# Binder Notebook: A PIN Domain Protein and a Helical Minibinder

The target is a PIN domain-containing protein from the TACK group of archaea; the sequence may be one domain of it.

Target sequence: MKRRVYVNKRKFRVLLDTSFILPFLGFKTDEVVMKTLPKLRNYDLYYSDLSLLEALWKIVKVIKREDLGIVVEGLKLIKRDLSLLDIDERAVEVALTLYICGHKDLIDNLLYGIAVSKNTKFLTVDKTLKDFVKEQGYVDVFIHPEELE

Starting binder sequence: DDEDEDDEDDEDEDDEDEEKFFKVSSKKVAKYLPELLELRDSRDDEFFRKFALNQVKAMLNHEKNEEVKEELEALLEALEEEEEEYERRRRRRR

Backbone model:
Amino acid sequence: MKRRVYVNKRKFRVLLDTSFILPFLGFKTDEVVMKTLPKLRNYDLYYSDLSLLEALWKIVKVIKREDLGIVVEGLKLIKRDLSLLDIDERAVEVALTLYICGHKDLIDNLLYGIAVSKNTKFLTVDKTLKDFVKEQGYVDVFIHPEELE
Amino acid sequence: DDEDEDDEDDEDEDDEDEEKFFKVSSKKVAKYLPELLELRDSRDDEFFRKFALNQVKAMLNHEKNEEVKEELEALLEALEEEEEEYERRRRRRR
């Protein structure tokens, strides 16, 4: 307890969207995301294999052989220091409902559904999904970069 | 003064995918340096220190501007020396 007080009682549990996973794999992304990274040390961080898959889809478009070690090392750090959250039936139900209702980004829908099912905040720069889920009567679990301390 | 006369009229097609993910734009590293230094200053958190190191290596692999590359190399060397110091202190604490 006293050695890891950086968990700072009651810091939020935060699920990262794909944009926040990419930098851990060595990739630069939007300035807003990059400016947010130092703040993440104050939170209890979670990830999904969905975000890893989506990040890898982006990475394969541009990866060079010399980047392989960087990606692998980043993955080791993620698996060691972040906590994995799995898809469950509630997340799938929520995600497919949002898709049917018109939000056609299934991965973001699933990440939102995981955050709801596992009682985390969902960190993203995209506010469109937030407005959409509120219109559908779902809970607001979003946290945006400007709200982090 | 940043009057790097932008000869941008001929490169729009080449840099689309790689620059989105790897490069610190054609501007100087100073645009992203504050964020990198804050990651470095997380020295009591091994995850964020090694993340910063990993990020600098990736930027260096993809940077084409020699002046920016020199700055990234200096930063990388400083970060690597700090990691060696942290490892020495951790072994002595046993």

The structures and binding labels in this document all come from computation; none was measured in an experiment.

## Helix 2 and the loop after it

The first design carried two replacements, E38->Y in helix 2 of the binder and S42->Y in the loop that follows. With both in place, the binder was predicted to form an interaction with the target that matched that of the parent, here the starting design. The parent had no reliably modelled placement on the target, so the old contacts of E38 and S42 are unknown. In the new model, Y38 lay against the target's P38, and Y42 against P38 and R41. Tyrosine's aromatic ring can rest on proline or on the arginine side chain, but tyrosine also gives up the negative charge that E38 could offer R41. That trade may be why nothing was gained. The parent stayed as it was.

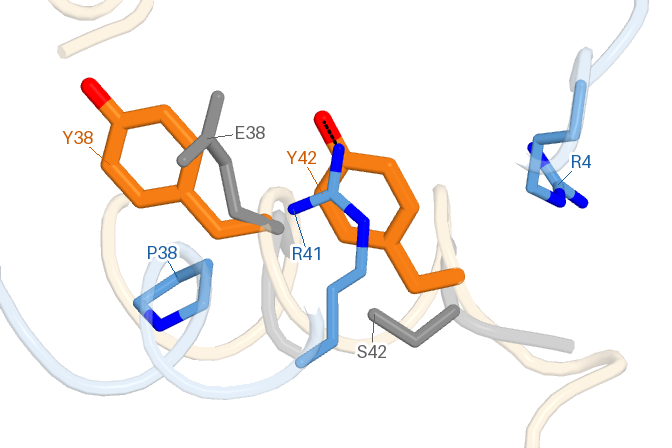
Close-up of E38->Y and S42->Y, with the old side chains in gray, the new ones in orange and the target's R4, P38 and R41 in blue. These views use one predicted model apiece and draw its polar contacts as dashes; some don't hold up in repeat predictions, and the text doesn't count them.

## The loop between helices 1 and 2

The next design made one replacement, V24->I, in the loop joining helices 1 and 2. The V24->I variant showed unchanged predicted binding. I24 had no lasting contact with the target, and V24 had no dependable placement to compare it with. The replacement only enlarges an apolar side chain, and with nothing from the target beside it, the extra bulk probably had little to act on. The starting design remained the parent.

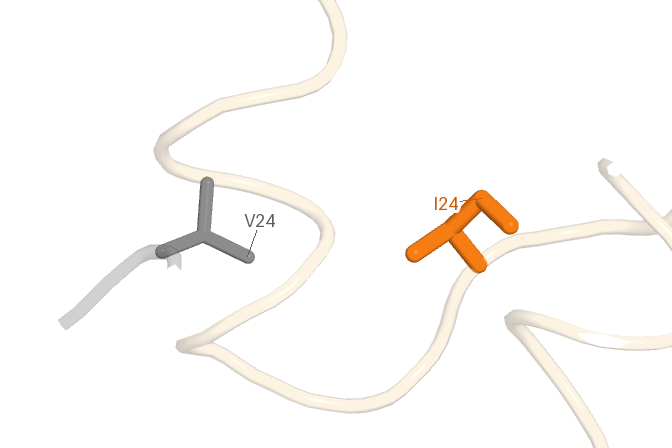
Close-up of V24->I, with the old binder laid onto the new pose and no target residue close enough to be drawn.

## Helix 3, from residue 46 to residue 55

Two replacements in helix 3 came next, F47->L and Q55->S. The predicted binding of this variant paralleled the parent's. L47 sat against the target's F24, L77 and D81, a largely apolar setting that suits leucine. S55 made no lasting contact; serine is small and polar, and may simply offer too little surface there. The parent was kept.

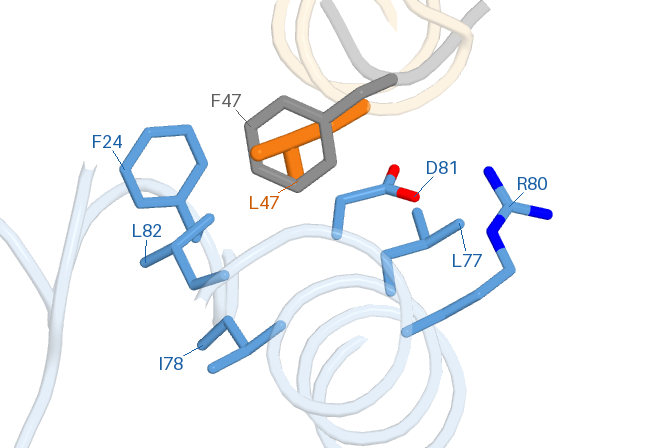
Close-up of F47->L, with the target's F24, L77, I78, R80, D81 and L82 drawn.

One position earlier in helix 3, a design replaced E46->Q. Relative to the parent, it was not expected to alter the association with the target. Q46 hydrogen-bonded to the target's R80. Glutamine can do that, but it is neutral, so it cannot pair with arginine's positive charge as glutamate can. This may explain why the new bond brought no visible gain, though the parent's own contacts here were uncertain. The parent did not change.

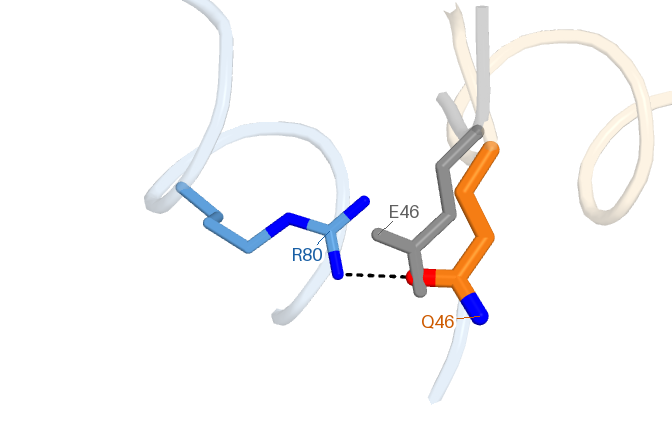
Close-up of E46->Q, with the target's R80 drawn.

## Helix 1 and its leading edge

The following design combined D17->E, in the loop before helix 1, with K20->Y, in the helix itself. Once both were introduced, the binder was computed to be neither tighter nor weaker. Neither the old nor the new residues could be placed with confidence, so the contacts offer no explanation. D17->E keeps the negative charge, whereas K20->Y exchanges a positive charge for an aromatic ring. The parent stayed in place.

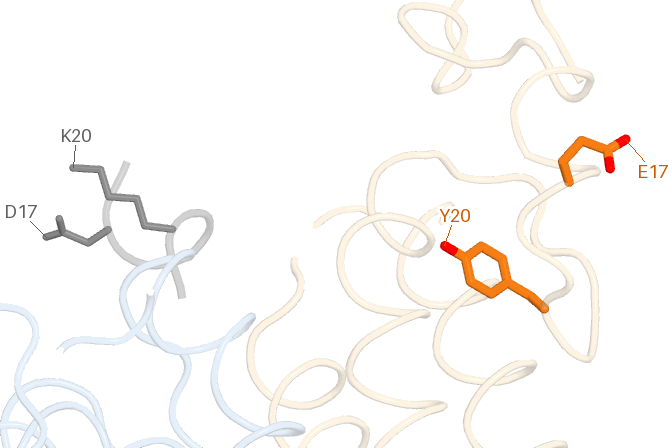
Close-up of K20->Y and D17->E, with the old binder laid onto the new pose and no target residue close enough to be drawn.

Another design paired F22->H in helix 1 with E46->V in helix 3. Carrying both, the binder was predicted to hold the target about as well as the parent did. H22 found no lasting contact, and V46 only grazed the target's R80. Valine has neither the charge nor the polar group to engage an arginine, so it probably had little to contribute at that spot. The starting design was still the parent.

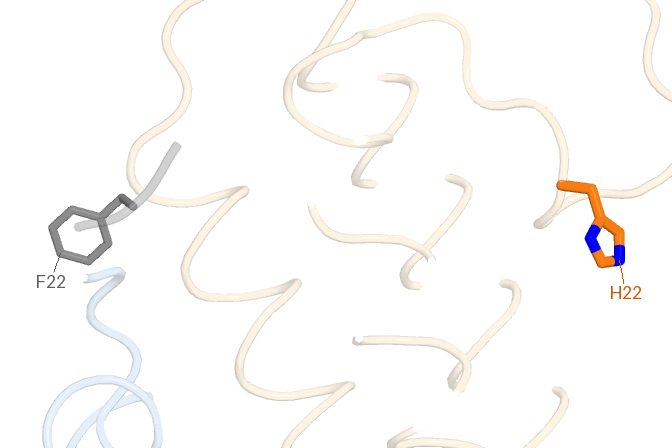
Close-up of F22->H, with the old binder laid onto the new pose and no target residue close enough to be drawn.

## Helix 3, at residues 47, 55 and 58

A single replacement followed, A58->I, further along helix 3. The A58->I variant showed better predicted binding and became the new parent. I58 rested against the target's G26, F27, D67 and I70. Isoleucine offers far more apolar surface than alanine, which likely suits F27 and I70. As this was the only replacement, the predicted gain can be assigned to it.

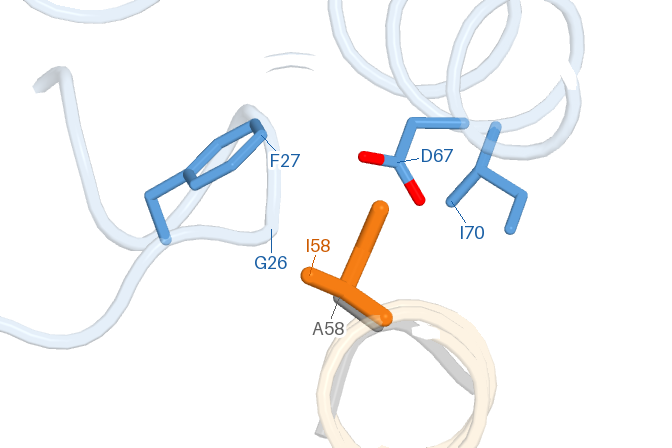
Close-up of A58->I, with the target's G26, F27, D67 and I70 drawn.

On that parent, F47->L was tried again, this time with Q55->V. The predicted binding of this variant far outperformed the parent's, and both replacements were carried forward. F47 had already lain against the target's F24, L77, I78, D81 and L82. L47 kept all five and added a hydrogen bond from its backbone to D81. At position 55, glutamine had only brushed P23, G26, F27, K28 and M34, while V55 settled firmly against P23, G26, K28 and M34. Valine's apolar side chain probably suits P23 and M34 better than glutamine's polar one. The two replacements were not separated, so neither can claim the gain. Nearby, V24 and V29 gained contacts with K28, while the binder's E38 lost its contact with the target's P38.

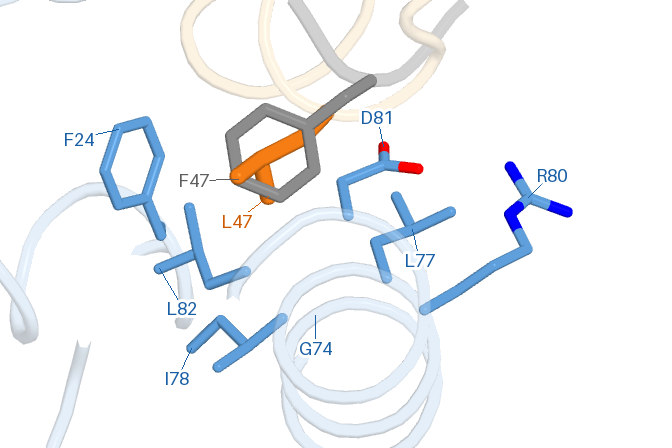
Close-up of F47->L, with the target's F24, G74, L77, I78, R80, D81 and L82 drawn.

## The loop again, and helix 3 at residue 51

The next design made one replacement in the loop after helix 1, S25->T. Relative to the parent, it was predicted to weaken the association with the target. S25 had only brushed K28, and T25 had no lasting contact at all. V24 also lost its backbone hydrogen bond to K28 and its contact with T29. Serine and threonine are both small and polar, so the contacts do not clearly explain the decline. The parent was retained.

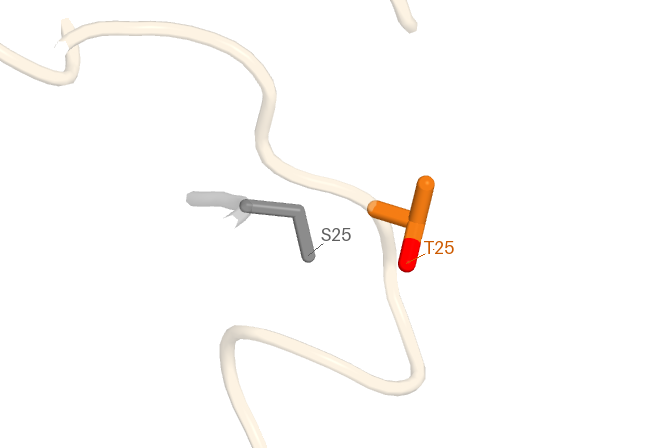
Close-up of S25->T, with the old binder laid onto the new pose and no target residue close enough to be drawn.

K23->R, in the same loop, was then combined with F51->N in helix 3. Once both were introduced, the binder was computed to be weaker. Position 23 had no lasting contact before or after, and the replacement kept its positive charge. F51 had lain against the target's F24 and L37; N51 kept only F24. Asparagine is smaller and polar, which probably suits this apolar spot poorly. The binder's E35 also lost its salt bridge with the target's K35, so the drop cannot be pinned on F51->N alone. The parent stood.

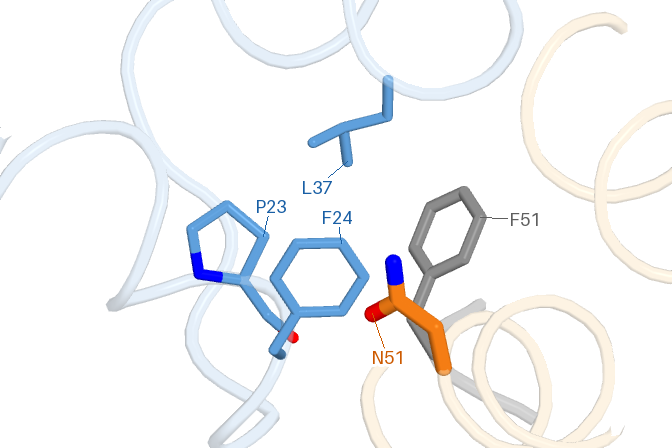
Close-up of F51->N, with the target's P23, F24 and L37 drawn.

## Helix 2 with position 58, and helix 2 with the loop

Two replacements came together here, L39->E in helix 2 and I58->R in helix 3. Carrying them, the binder was predicted to form an interaction far weaker than the parent's. L39 had hydrogen-bonded through its backbone to the target's R41, and E39 had no lasting contact. R58 stayed against G26, F27 and D67 and formed a salt bridge with D67, but lost I70. That new charge pair evidently did not rescue the design. An arginine among apolar neighbors may cost more than the pair returns, although L39->E could share the blame. The parent was unchanged.

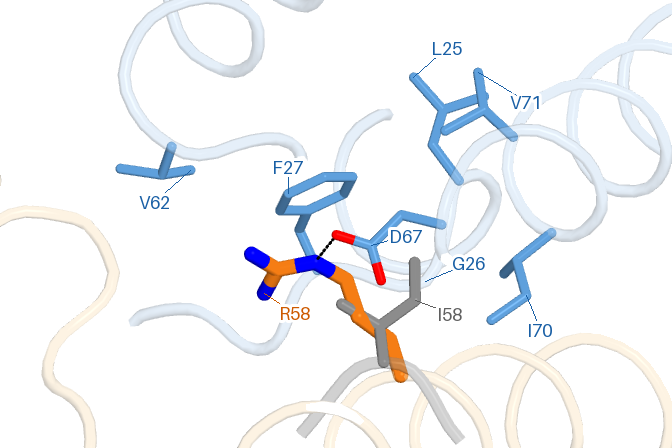
Close-up of I58->R, with the target's L25, G26, F27, V62, D67, I70 and V71 drawn.

The next design replaced V24->T in the loop and L36->M in helix 2. The variant showed unchanged predicted binding. T24 lost V24's backbone hydrogen bond to K28 and its contact with T29, and M36 lost L36's contact with the target's P38. Elsewhere, the binder's K31 formed a salt bridge with the target's E31, an attraction of opposite charges that may have helped offset those losses. The parent remained.

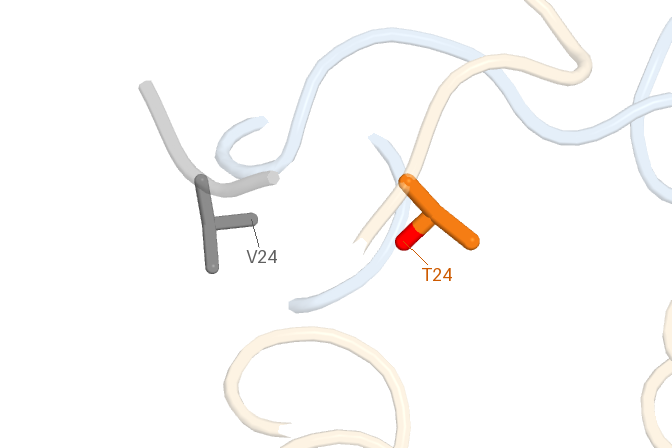
Close-up of V24->T, with the old binder laid onto the new pose and no target residue close enough to be drawn.

V24->I was then tried alone on this parent. Its predicted binding paralleled the parent's. I24 lay against K28 but lacked V24's backbone hydrogen bond to K28 and its contact with T29. Since isoleucine and valine are both apolar, a small effect is unsurprising. The parent carried on.

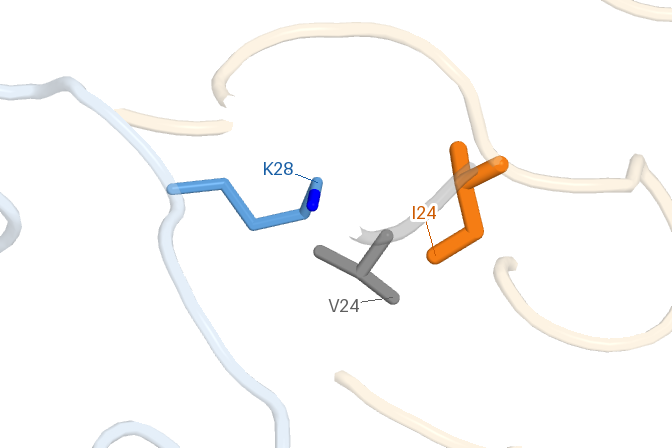
Close-up of V24->I, with the old binder laid onto the new pose and the target's K28 drawn.

## Helix 3, at residues 46 and 54

This design paired E46->L with N54->M, both in helix 3. Relative to the parent, the two together were predicted to weaken the association with the target greatly. E46 had formed a salt bridge with R80 and touched L77, despite sitting near the like-charged E73; N54 had lain against I70. The new model gave neither residue a dependable placement. Leucine cannot pair with R80's charge, which may be part of the problem, but the two replacements were not separated. The parent was kept.

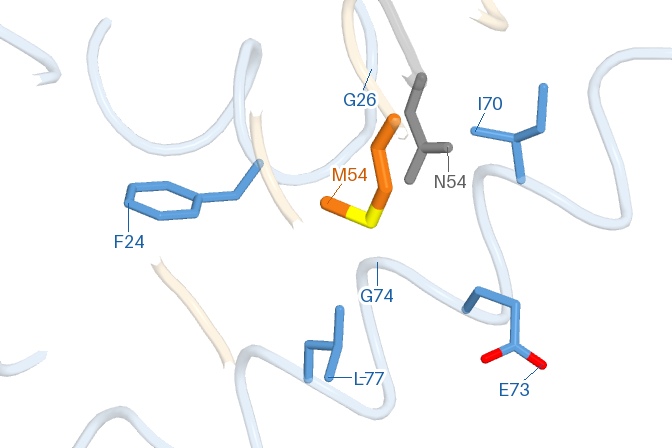
Close-up of N54->M, with the target's F24, G26, I70, E73, G74 and L77 drawn.

## Helix 1, the loop, helix 2 and helix 3 together

Four replacements were made at once: F21->K in helix 1, V24->I in the loop, L36->M in helix 2 and F51->M in helix 3. Once they were introduced, the binder was predicted to become tighter, and all four were carried forward. K21 gave up F21's contact with F27, I24 had no lasting contact, and M36 merely skimmed M34. M51 kept F24 and L37 and added P23, a likely fit for an apolar side chain. The binder also shifted on the target, and its K31 gained a backbone hydrogen bond to the target's K35. The gain therefore belongs to the set, not to any one member.

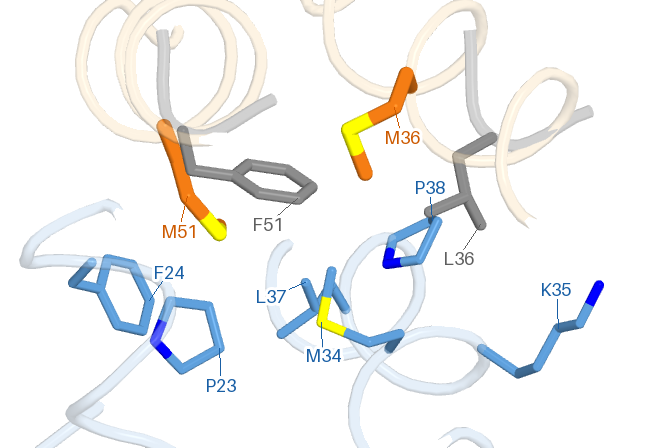
Close-up of F51->M and L36->M, with the target's P23, F24, M34, K35, L37 and P38 drawn.

This last design was the overall best, predicted to bind far better than the starting one, and its interface was modelled with confidence.

Final binder sequence: DDEDEDDEDDEDEDDEDEEKKFKISSKKVAKYLPEMLELRDSRDDELFRKMALNVVKIMLNHEKNEEVKEELEALLEALEEEEEEYERRRRRRR

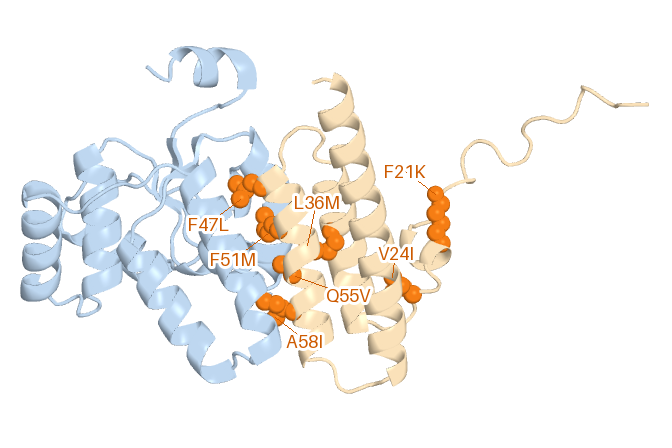
The whole final complex, with the target in pale blue, the binder in pale orange and the side chains that differ from the start as orange spheres.

## What this target wants from a binder

The predictions favor an apolar stripe along helix 3. Position 58 has the clearest case: isoleucine improved on alanine by itself, fitting G26, F27 and I70, whereas arginine appeared in a much weaker design that also changed L39. At 51, phenylalanine or methionine suits F24 and L37 better than asparagine seems to, though each was tested in company. L47 and V55 did well together; L47 with S55 changed nothing on the earlier parent, so L47 alone may not be enough.

Around that stripe, the predictions favor matched charge. In the final model, the binder's K31 pairs with the target's E31, E35 with K35, E38 with R41, E46 with R80 and K50 with E73. N54 adds a hydrogen bond to E73, and N61 and H62 each add one to D67. Most of these pairs were never tested directly. Glutamine or valine at 46 changed nothing on the poorly placed starting design, and leucine there came with N54->M in a much weaker one.

Position 24 tolerates valine, isoleucine or threonine, so its contacts seem dispensable, but S25 is better left alone. Above all, the predictions advise against putting charge or small polar groups into the apolar stripe, even where a new salt bridge looks tempting.